The target is the cysteine desulfuration protein SufE from Actinomycetes.

Target sequence: MSLPAELAEIVADFKAVDGQDKLQLLLEFSSELPELPSHLEQAAMEPVPECQSPLFLDVDASDRDEVRLYFSAPAEAPTTRGFASILQQGLDGQSADAILAVPDDFYADLGLAALISPLRLRGMSAMLTRIKRRLS

Starting binder sequence: GILKELAEELYEIMKSESFRKKAGDDSESLEKFAEDFLENGNDVETVKKYYKELQELREKSKNKSIYDDVLEFLEFIIAMAKAAEKEEEEER

The two are predicted to dock like this:
């Protein structure tokens, strides 16, 4: 089972860099997280407490062939915000079936385990798990 | 270098109106922290000292989550500094 093309490209980009460049890439993803649309407020979103930073997500699967993903994460939390951005960029617009097929541990392929704490990696895993739960 | 750039970025975030609003009663102490960190956070050992200092401030606060966010940023800075140090050693 392969990743959606956009997510696979992101994984390849992370695999292509090491050390400082990999952390810089994560920071760039953090800066790219879209603002919430005007109709969506944080109070209506699902918290992801595993992140320990205030991360909120929403999954719009009203069209299961074109799922929309929304995240709210503070600018001061670049690791959490970067992970949210990776999932948003890699999965937004994909079908529910394609998202459900993403391996739960795909984040290991980003190669961040030597650079950031296991706590932060578990936050990314929790985001994906919660997205999949909303689609099931 | 990269540490100075990151310290400047954190300062601008912590100076912003949205951050001050979230900080509430902690706004004055966090502004002082941000100013001190911008001036002094130029090497990994100093950043680690500020990390510990911020943990102590966090324990005294009723708004622990705003401190957790800044602590995550400092963790990122420390990770970057460690990666830079390792790469310098490999180039020798």
């Amino acid at each position: 089972m392969s990743l959606p093309a956009e997510l696979a490209e992101i994984v390849a980009d992370f695999k292509a860099v090491d050390g400082q460049d990999k952390l810089q890439l994560l920071l760039e993803f953090s800066s790219e997280l879209p603002e919430l649309p005007s109709h969506l407020e944080q109070a209506a979103m699902e918290p992801v407490p595993e992140c320990q930073s205030p991360l909120f997500l929403d999954v719009d699967a009203s069209d299961r062939d074109e799922v929309r993903l929304y995240f709210s994460a503070p600018a001061e939390a670049p690791t959490t915000r970067g992970f949210a951005s990776i999932l948003q960029q890699g999965l937004d617009g994909q079908s529910a079936d394609a998202i459900l097929a993403v391996p739960d541990d795909f984040y290991a392929d980003l190669g961040l385990a030597a650079l950031i704490s296991p706590l932060r990696l578990r936050g990314m895993s929790a985001m994906l798990t919660r997205i999949k739960r909303r689609l099931s | 270098g990269i540490l100075k750039e990151l310290a400047e970025e954190l300062y601008e975030i912590m100076k912003s109106e949205s951050f001050r609003k979230k900080a509430g009663d902690d706004s004055e102490s966090l502004e002082k922290f941000a100013e001190d960190f911008l001036e002094n956070g130029n090497d990994v050992e100093t950043v680690k000292k500020y990390y510990k200092e911020l943990q102590e401030l966090r324990e005294k606060s009723k708004n622990k989550s705003i401190y957790d966010d800044v602590l995550e940023f400092l963790e990122f800075i420390i990770a970057m500094a460690k990666a830079a140090e390792k790469e310098e050693e490999e180039e020798r």

All structures and binding effects described here are computed predictions, not measurements.

## Mutant 1: Lys22Arg/Phe76Leu

Binder Lys22 forms a salt bridge with target Glu76, while binder Phe76 rests against target Leu23, Leu27 and Pro78. With Lys22Arg/Phe76Leu swapped in, the binder is predicted to be much stronger, and this becomes the best design so far. Arg22 keeps the bridge and reaches target Pro54, Leu76 retains only target Leu23, and binder Asp69 gains a bridge to target Arg120. Better charge pairing may contribute, but the two mutations cannot be separated here.

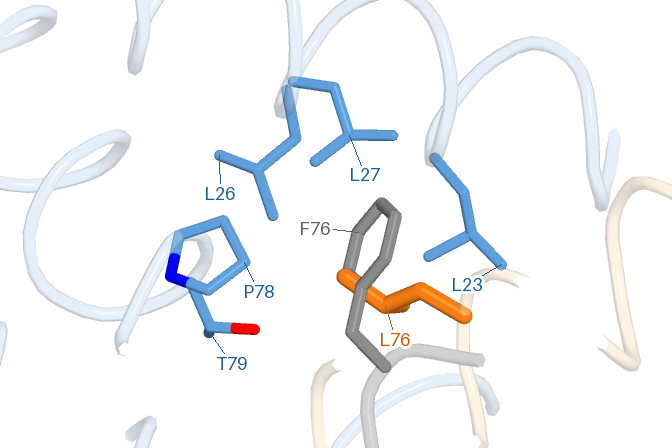
Phe76Leu is shown beside target Leu23, Leu27 and Pro78, with the old side chain gray, the new one orange and target residues blue. These views use one predicted model apiece and draw its polar contacts as dashes; the text follows the consensus of the predictions, so the two can differ.

## Mutant 2: Glu9Leu/Glu72Asp/Ala79Ser

Binder Glu9 has no steady contact, Glu72 hydrogen-bonds to target Thr79 and pairs with target Arg120, and Ala79 grazes target Leu23. The mutant is predicted to bind more tightly, and all three mutations are kept. The shorter Asp72 preserves the salt bridge but loses Thr79, while Leu9 and Ser79 add nothing. These contacts do not explain the gain.

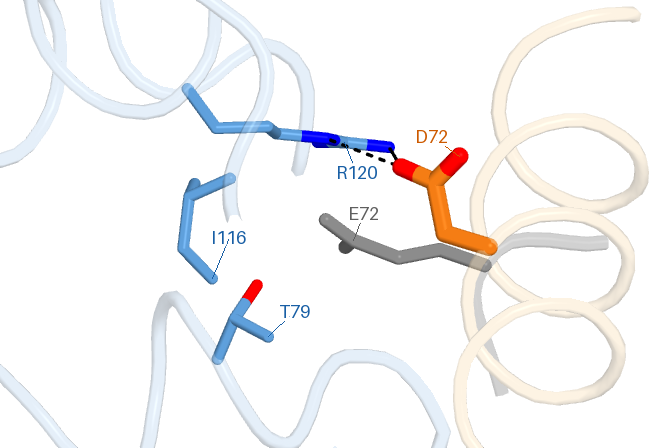
Glu72Asp is shown with target Thr79, Ile116 and Arg120.

## Mutant 3: Asp69Glu/Ala84Gly

Binder Asp69 hydrogen-bonds to target Ser53, touches target Glu76 and Ala77, and pairs with target Arg120; binder Ala84 brushes target Gln20. The pair registers as a large loss for predicted binding and is dropped. No reliable bound arrangement emerges. The longer acid may crowd the negative target Glu76, or glycine may weaken the binder's helix.

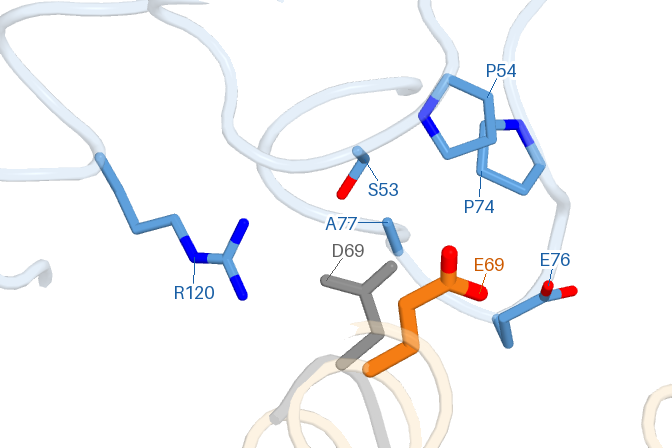
Asp69Glu, laid onto the earlier design's pose, is shown with target Ser53, Glu76 and Arg120.

## Mutant 4: Glu56Gly

Binder Glu56, in the fourth helix, has no lasting contact with the target. Swapping in glycine leaves predicted binding about level with the best design so far, which stands. Gly56 makes no contact either, and although binder Met80 loses target Gln20, the substitution is probably too remote to matter.

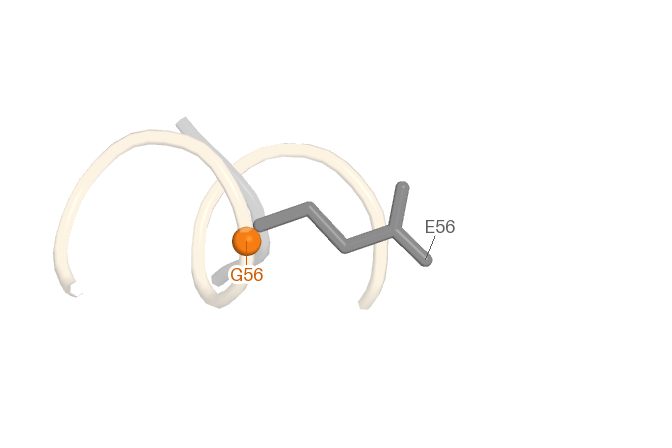
Glu56Gly is shown, with no target residue near enough to draw.

## Mutant 5: Met80Glu/Ala83Ile

Binder Met80 lies across target Gln20, Leu23, Gln24 and Leu27, and binder Ala83 sits against target Gln20. Modelled binding is far looser, so neither mutation is kept. Glu80 gains a hydrogen bond to Gln20 but loses Gln24 and Leu27, and Ile83 only skims Gln20. A charge beside the target's leucines is plausibly costly, though the bulkier isoleucine may also fit poorly.

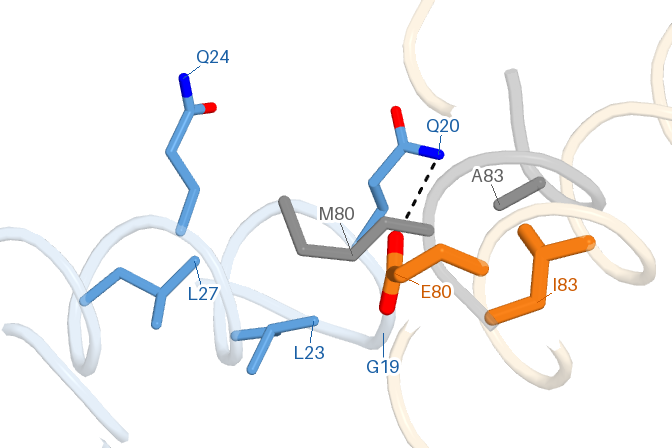
Met80Glu/Ala83Ile is shown with target Gln20, Leu23, Gln24 and Leu27.

## Mutant 6: Leu76Phe

Binder Leu76 now leans on target Leu27. Restoring phenylalanine amounts to a predicted loss for binding, and leucine stays. Phe76 touches target Leu23 and Leu27, and binder Leu9 also reaches Leu27, but binder Met80 loses it. In this setting the ring may displace neighbouring packing, so touching more residues need not mean a better fit.

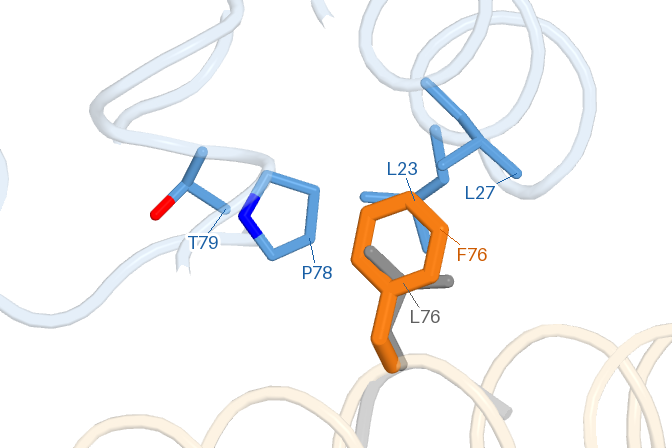
Leu76Phe is shown with target Leu23, Leu27, Pro78 and Thr79.

## Mutant 7: Leu6Val/Phe73His

Binder Leu6 grazes target Leu27, and binder Phe73 lies against target Glu76 and Pro78. With both replaced, the binder is expected to be much weaker, and the mutant is set aside. Val6 falls out of contact, and His73 keeps only Pro78. The smaller, more polar ring probably covers this surface less well, although valine may share the responsibility.

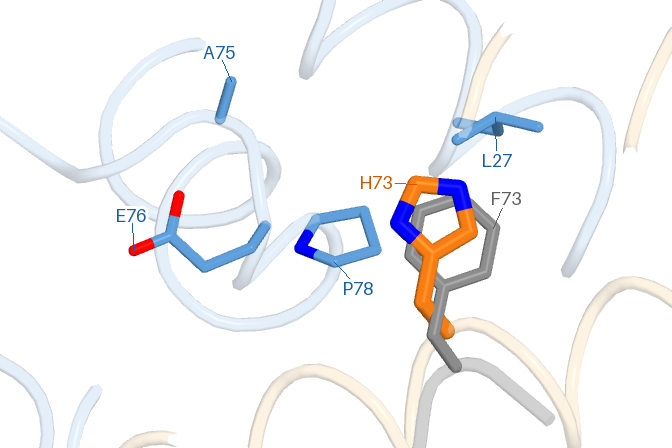
Phe73His is shown with target Ala75, Glu76 and Pro78.

## Mutant 8: Phe19Met

Binder Phe19, in the second helix, rests on target Glu76. The mutant is computed to bind far more loosely and is not retained. Met19 still touches Glu76, but binder Phe73 no longer does. Since this mutation comes alone, it suggests that the rigid ring supports the packing around Glu76 in a way that flexible methionine cannot.

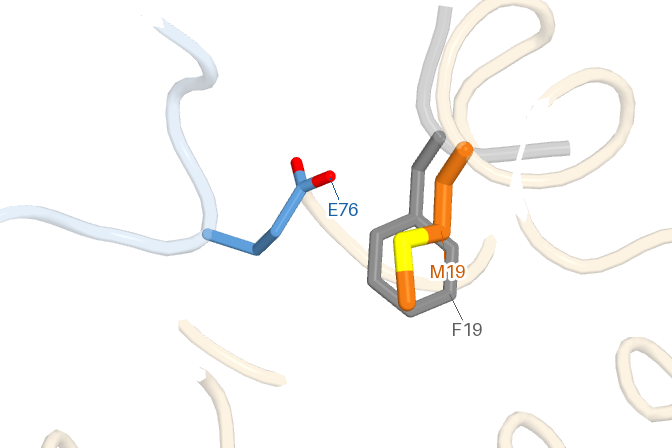
Phe19Met is shown with target Glu76.

## Mutant 9: Leu57Met/Lys82Arg

Neither Leu57 nor Lys82 of the binder steadily touches the target. The pair makes little difference to predicted binding and is not carried forward. The new residues also stay clear of the target, and each preserves its predecessor's chemistry, which probably accounts for the tolerance.

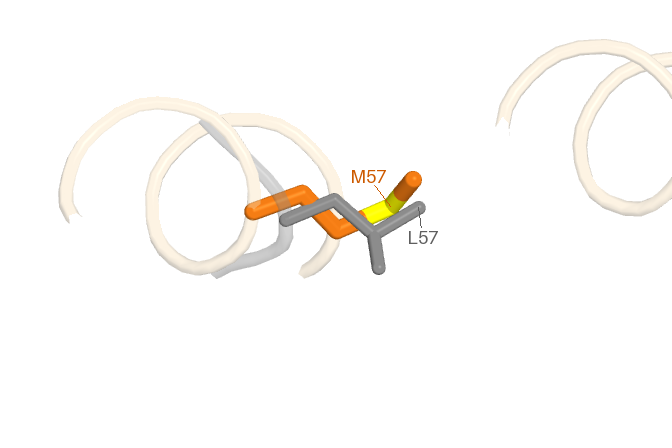
Leu57Met is shown, with no target residue within drawing range.

## Mutant 10: Phe73Met/Leu76Phe

Binder Phe73 covers target Glu76 and Pro78, while binder Leu76 meets target Leu27. Swapping in Phe73Met/Leu76Phe gives a much weaker binder in the prediction, and both are discarded. The binder cannot be placed with confidence. Leu76Phe alone was less damaging, which suggests that losing the ring at position 73 adds a cost of its own.

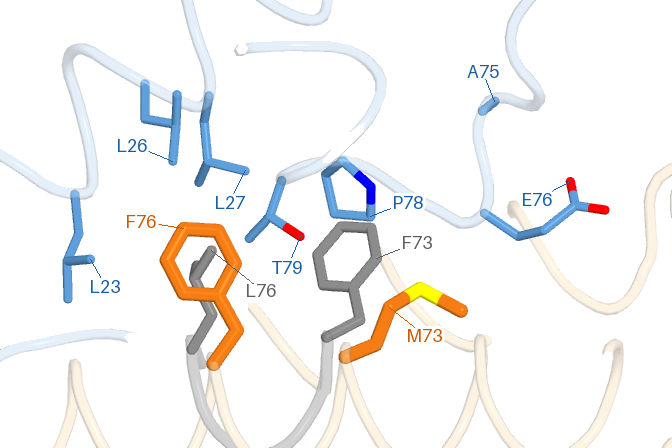
Phe73Met/Leu76Phe is shown with target Leu23, Leu27, Glu76 and Pro78.

## Mutant 11: Arg22Leu/Leu76Val

Binder Arg22 touches target Pro54 and pairs with target Glu76, and binder Leu76 contacts target Leu27. Predicted binding is far looser than for the best design so far, which is retained. The model finds no dependable pose. Leucine cannot form the salt bridge, and valine is shorter and less suited to a helix, so either mutation could be responsible.

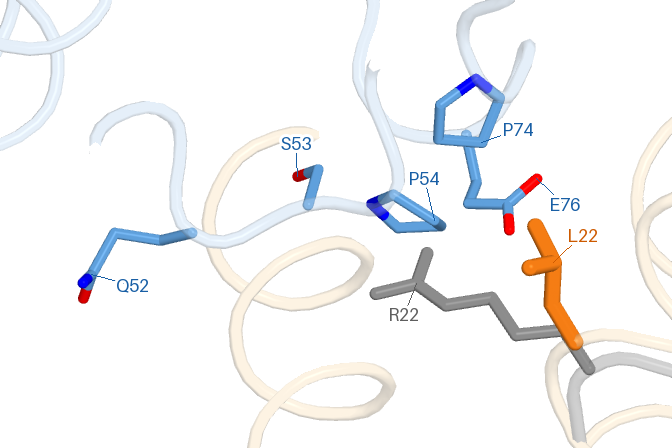
Arg22Leu, superposed on the earlier design's pose, is shown with target Pro54 and Glu76.

## Mutant 12: Ile13Leu/Ser65Lys/Leu76Ala

Binder Ile13 sits against target Ala75 and Glu76, Ser65 brushes target Gln52, and Leu76 meets target Leu27. Together the mutations are a large loss for modelled binding, and none is kept. The bound position is again uncertain. Alanine may leave the target's leucine patch uncovered, but its effect is not isolated from the other two changes.

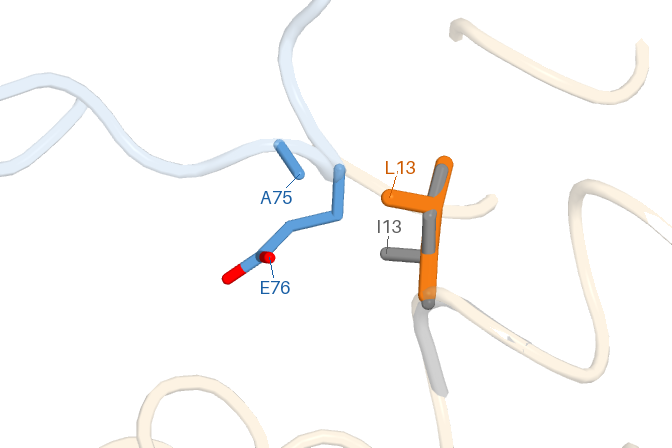
Ile13Leu, overlaid on the earlier design's pose, is shown with target Ala75 and Glu76.

## Mutant 13: Ser65Pro/Asp69Ser

Binder Ser65 lightly touches target Gln52, and binder Asp69 contacts target Ser53, Glu76, Ala77 and Arg120. With these mutations the binder is predicted to be stronger, and it becomes the best design so far. Pro65 grazes target Pro54, and Ser69 keeps only Glu76. Binder Asp68 gains a backbone hydrogen bond to target Ser53, and binder Asp72 gains one to the backbone of target Thr79. Removing a negative charge beside Glu76 may outweigh the lost salt bridge, though proline could also help by shaping the start of the helix.

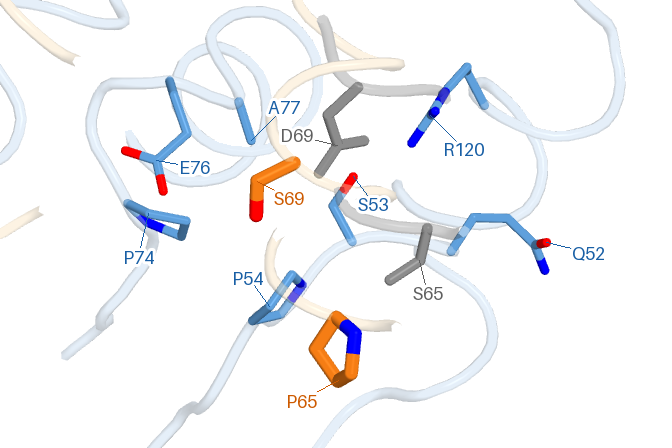
Ser65Pro/Asp69Ser is shown with target Gln52, Ser53, Pro54, Glu76 and Arg120.

## Mutant 14: Leu76Phe

In this background, binder Leu76 touches target Leu23, Leu27 and Pro78. The mutant is predicted to bind more tightly, and phenylalanine is carried forward. Phe76 meets the same residues, while binder Ser69 gains contact with target Pro74 and a hydrogen bond to target Glu76, and binder Phe73 forms a backbone hydrogen bond with Glu76. The same mutation was unfavorable in mutant 6, so Ser65Pro/Asp69Ser presumably seats the helix in a way that accommodates the ring.

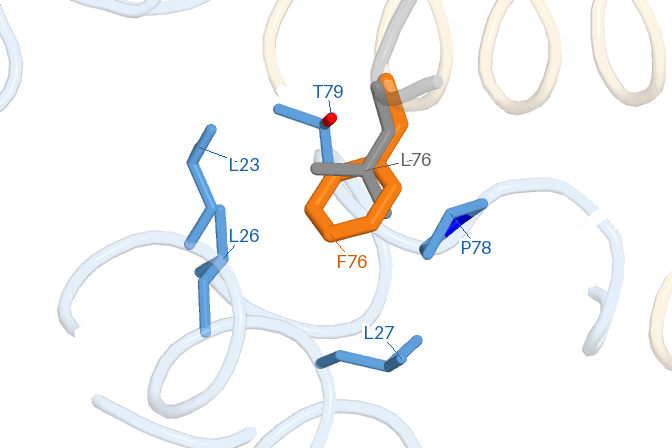
Leu76Phe is shown with target Leu23, Leu26, Leu27 and Pro78.

## Mutant 15: Ile2Thr/Met14Leu

Binder Ile2 skims target Gln20 and Gln24, and binder Met14 has no steady contact. The pair is essentially neutral for predicted binding and is left out. Thr2 grazes Gln20, Leu14 grazes target Glu76, and binder Phe73 loses its backbone hydrogen bond. Both mutated positions appear peripheral.

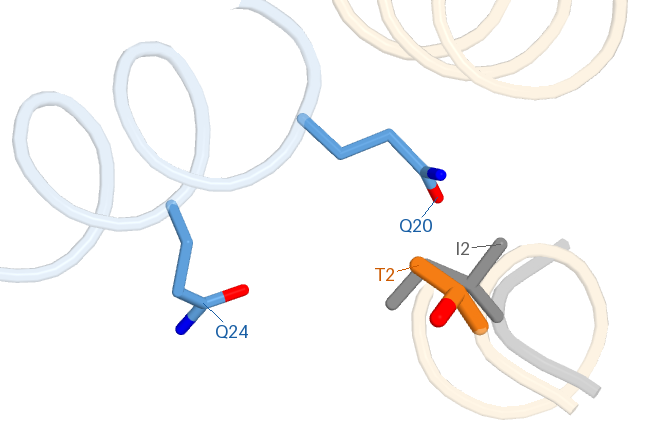
Ile2Thr is shown with target Gln20 and Gln24.

## Mutant 16: Ala84Ile/Glu91Arg

Binder Ala84 lies against target Gln20, whereas binder Glu91 makes no stable contact. Swapping in Ala84Ile/Glu91Arg leaves expected binding about the same, and neither is adopted. Ile84 still meets Gln20 and Arg91 finds no partner, suggesting that this edge has room for bulk without rewarding it.

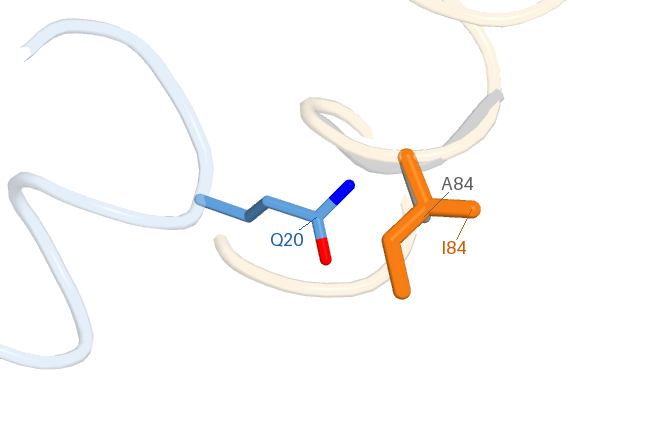
Ala84Ile is shown with target Gln20.

## Mutant 17: Glu17Pro/Ser18Asp/Ser29Leu

Binder Glu17, Ser18 and Ser29 all lack steady target contacts. Modelled binding is on par with the best design so far, which remains unchanged. The replacements also stay off the interface, the likely reason they matter so little.

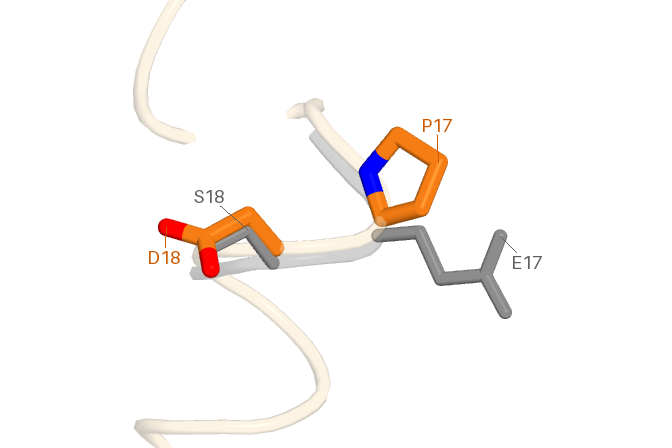
Glu17Pro/Ser18Asp is shown, with no target residue close enough to include.

## What the target favors

The overall best is mutant 14, predicted to bind far better than the starting design. It carries Glu9Leu/Lys22Arg/Ser65Pro/Asp69Ser/Glu72Asp/Ala79Ser, with the original Phe76 restored.

Final binder sequence: GILKELAELLYEIMKSESFRKRAGDDSESLEKFAEDFLENGNDVETVKKYYKELQELREKSKNKPIYDSVLDFLEFIISMAKAAEKEEEEER

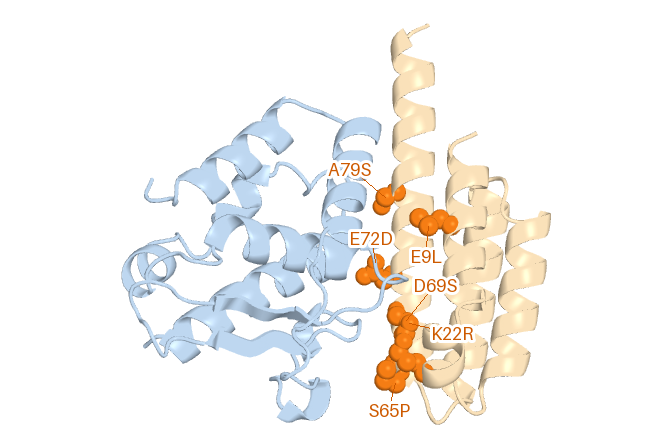
The final complex shows the target in pale blue and the binder in pale orange, with side chains that differ from the start as orange spheres.

The predictions favor an interface carried mainly by the binder's fifth helix. Target Leu23, Leu27 and Pro78 call for substantial nonpolar side chains: phenylalanine at binder position 73, methionine at 80, and leucine or phenylalanine at 76, depending on the residues at 65 and 69. Around target Glu76, the favored binder has an aromatic Phe19, a nonpolar Ile13, a positive Arg22 and a small, neutral Ser69, the last introduced together with Pro65.

Binder Asp72 and Glu75 supply negative charge to target Arg120, and Asp72 also hydrogen-bonds to target Ser53, Thr79 and Thr80. At the helix's far end, binder Ala83 and Glu87 meet target Gln20, although Glu75 and Glu87 were never varied.

The predictions argue most directly against replacing binder Phe19 with methionine. Combined mutations also caution against losing the phenylalanine at binder position 73, shrinking 76 below leucine, removing the positive charge at 22, or placing glutamate at 69 or 80. The changes tried only at peripheral or remote positions offer little predicted benefit.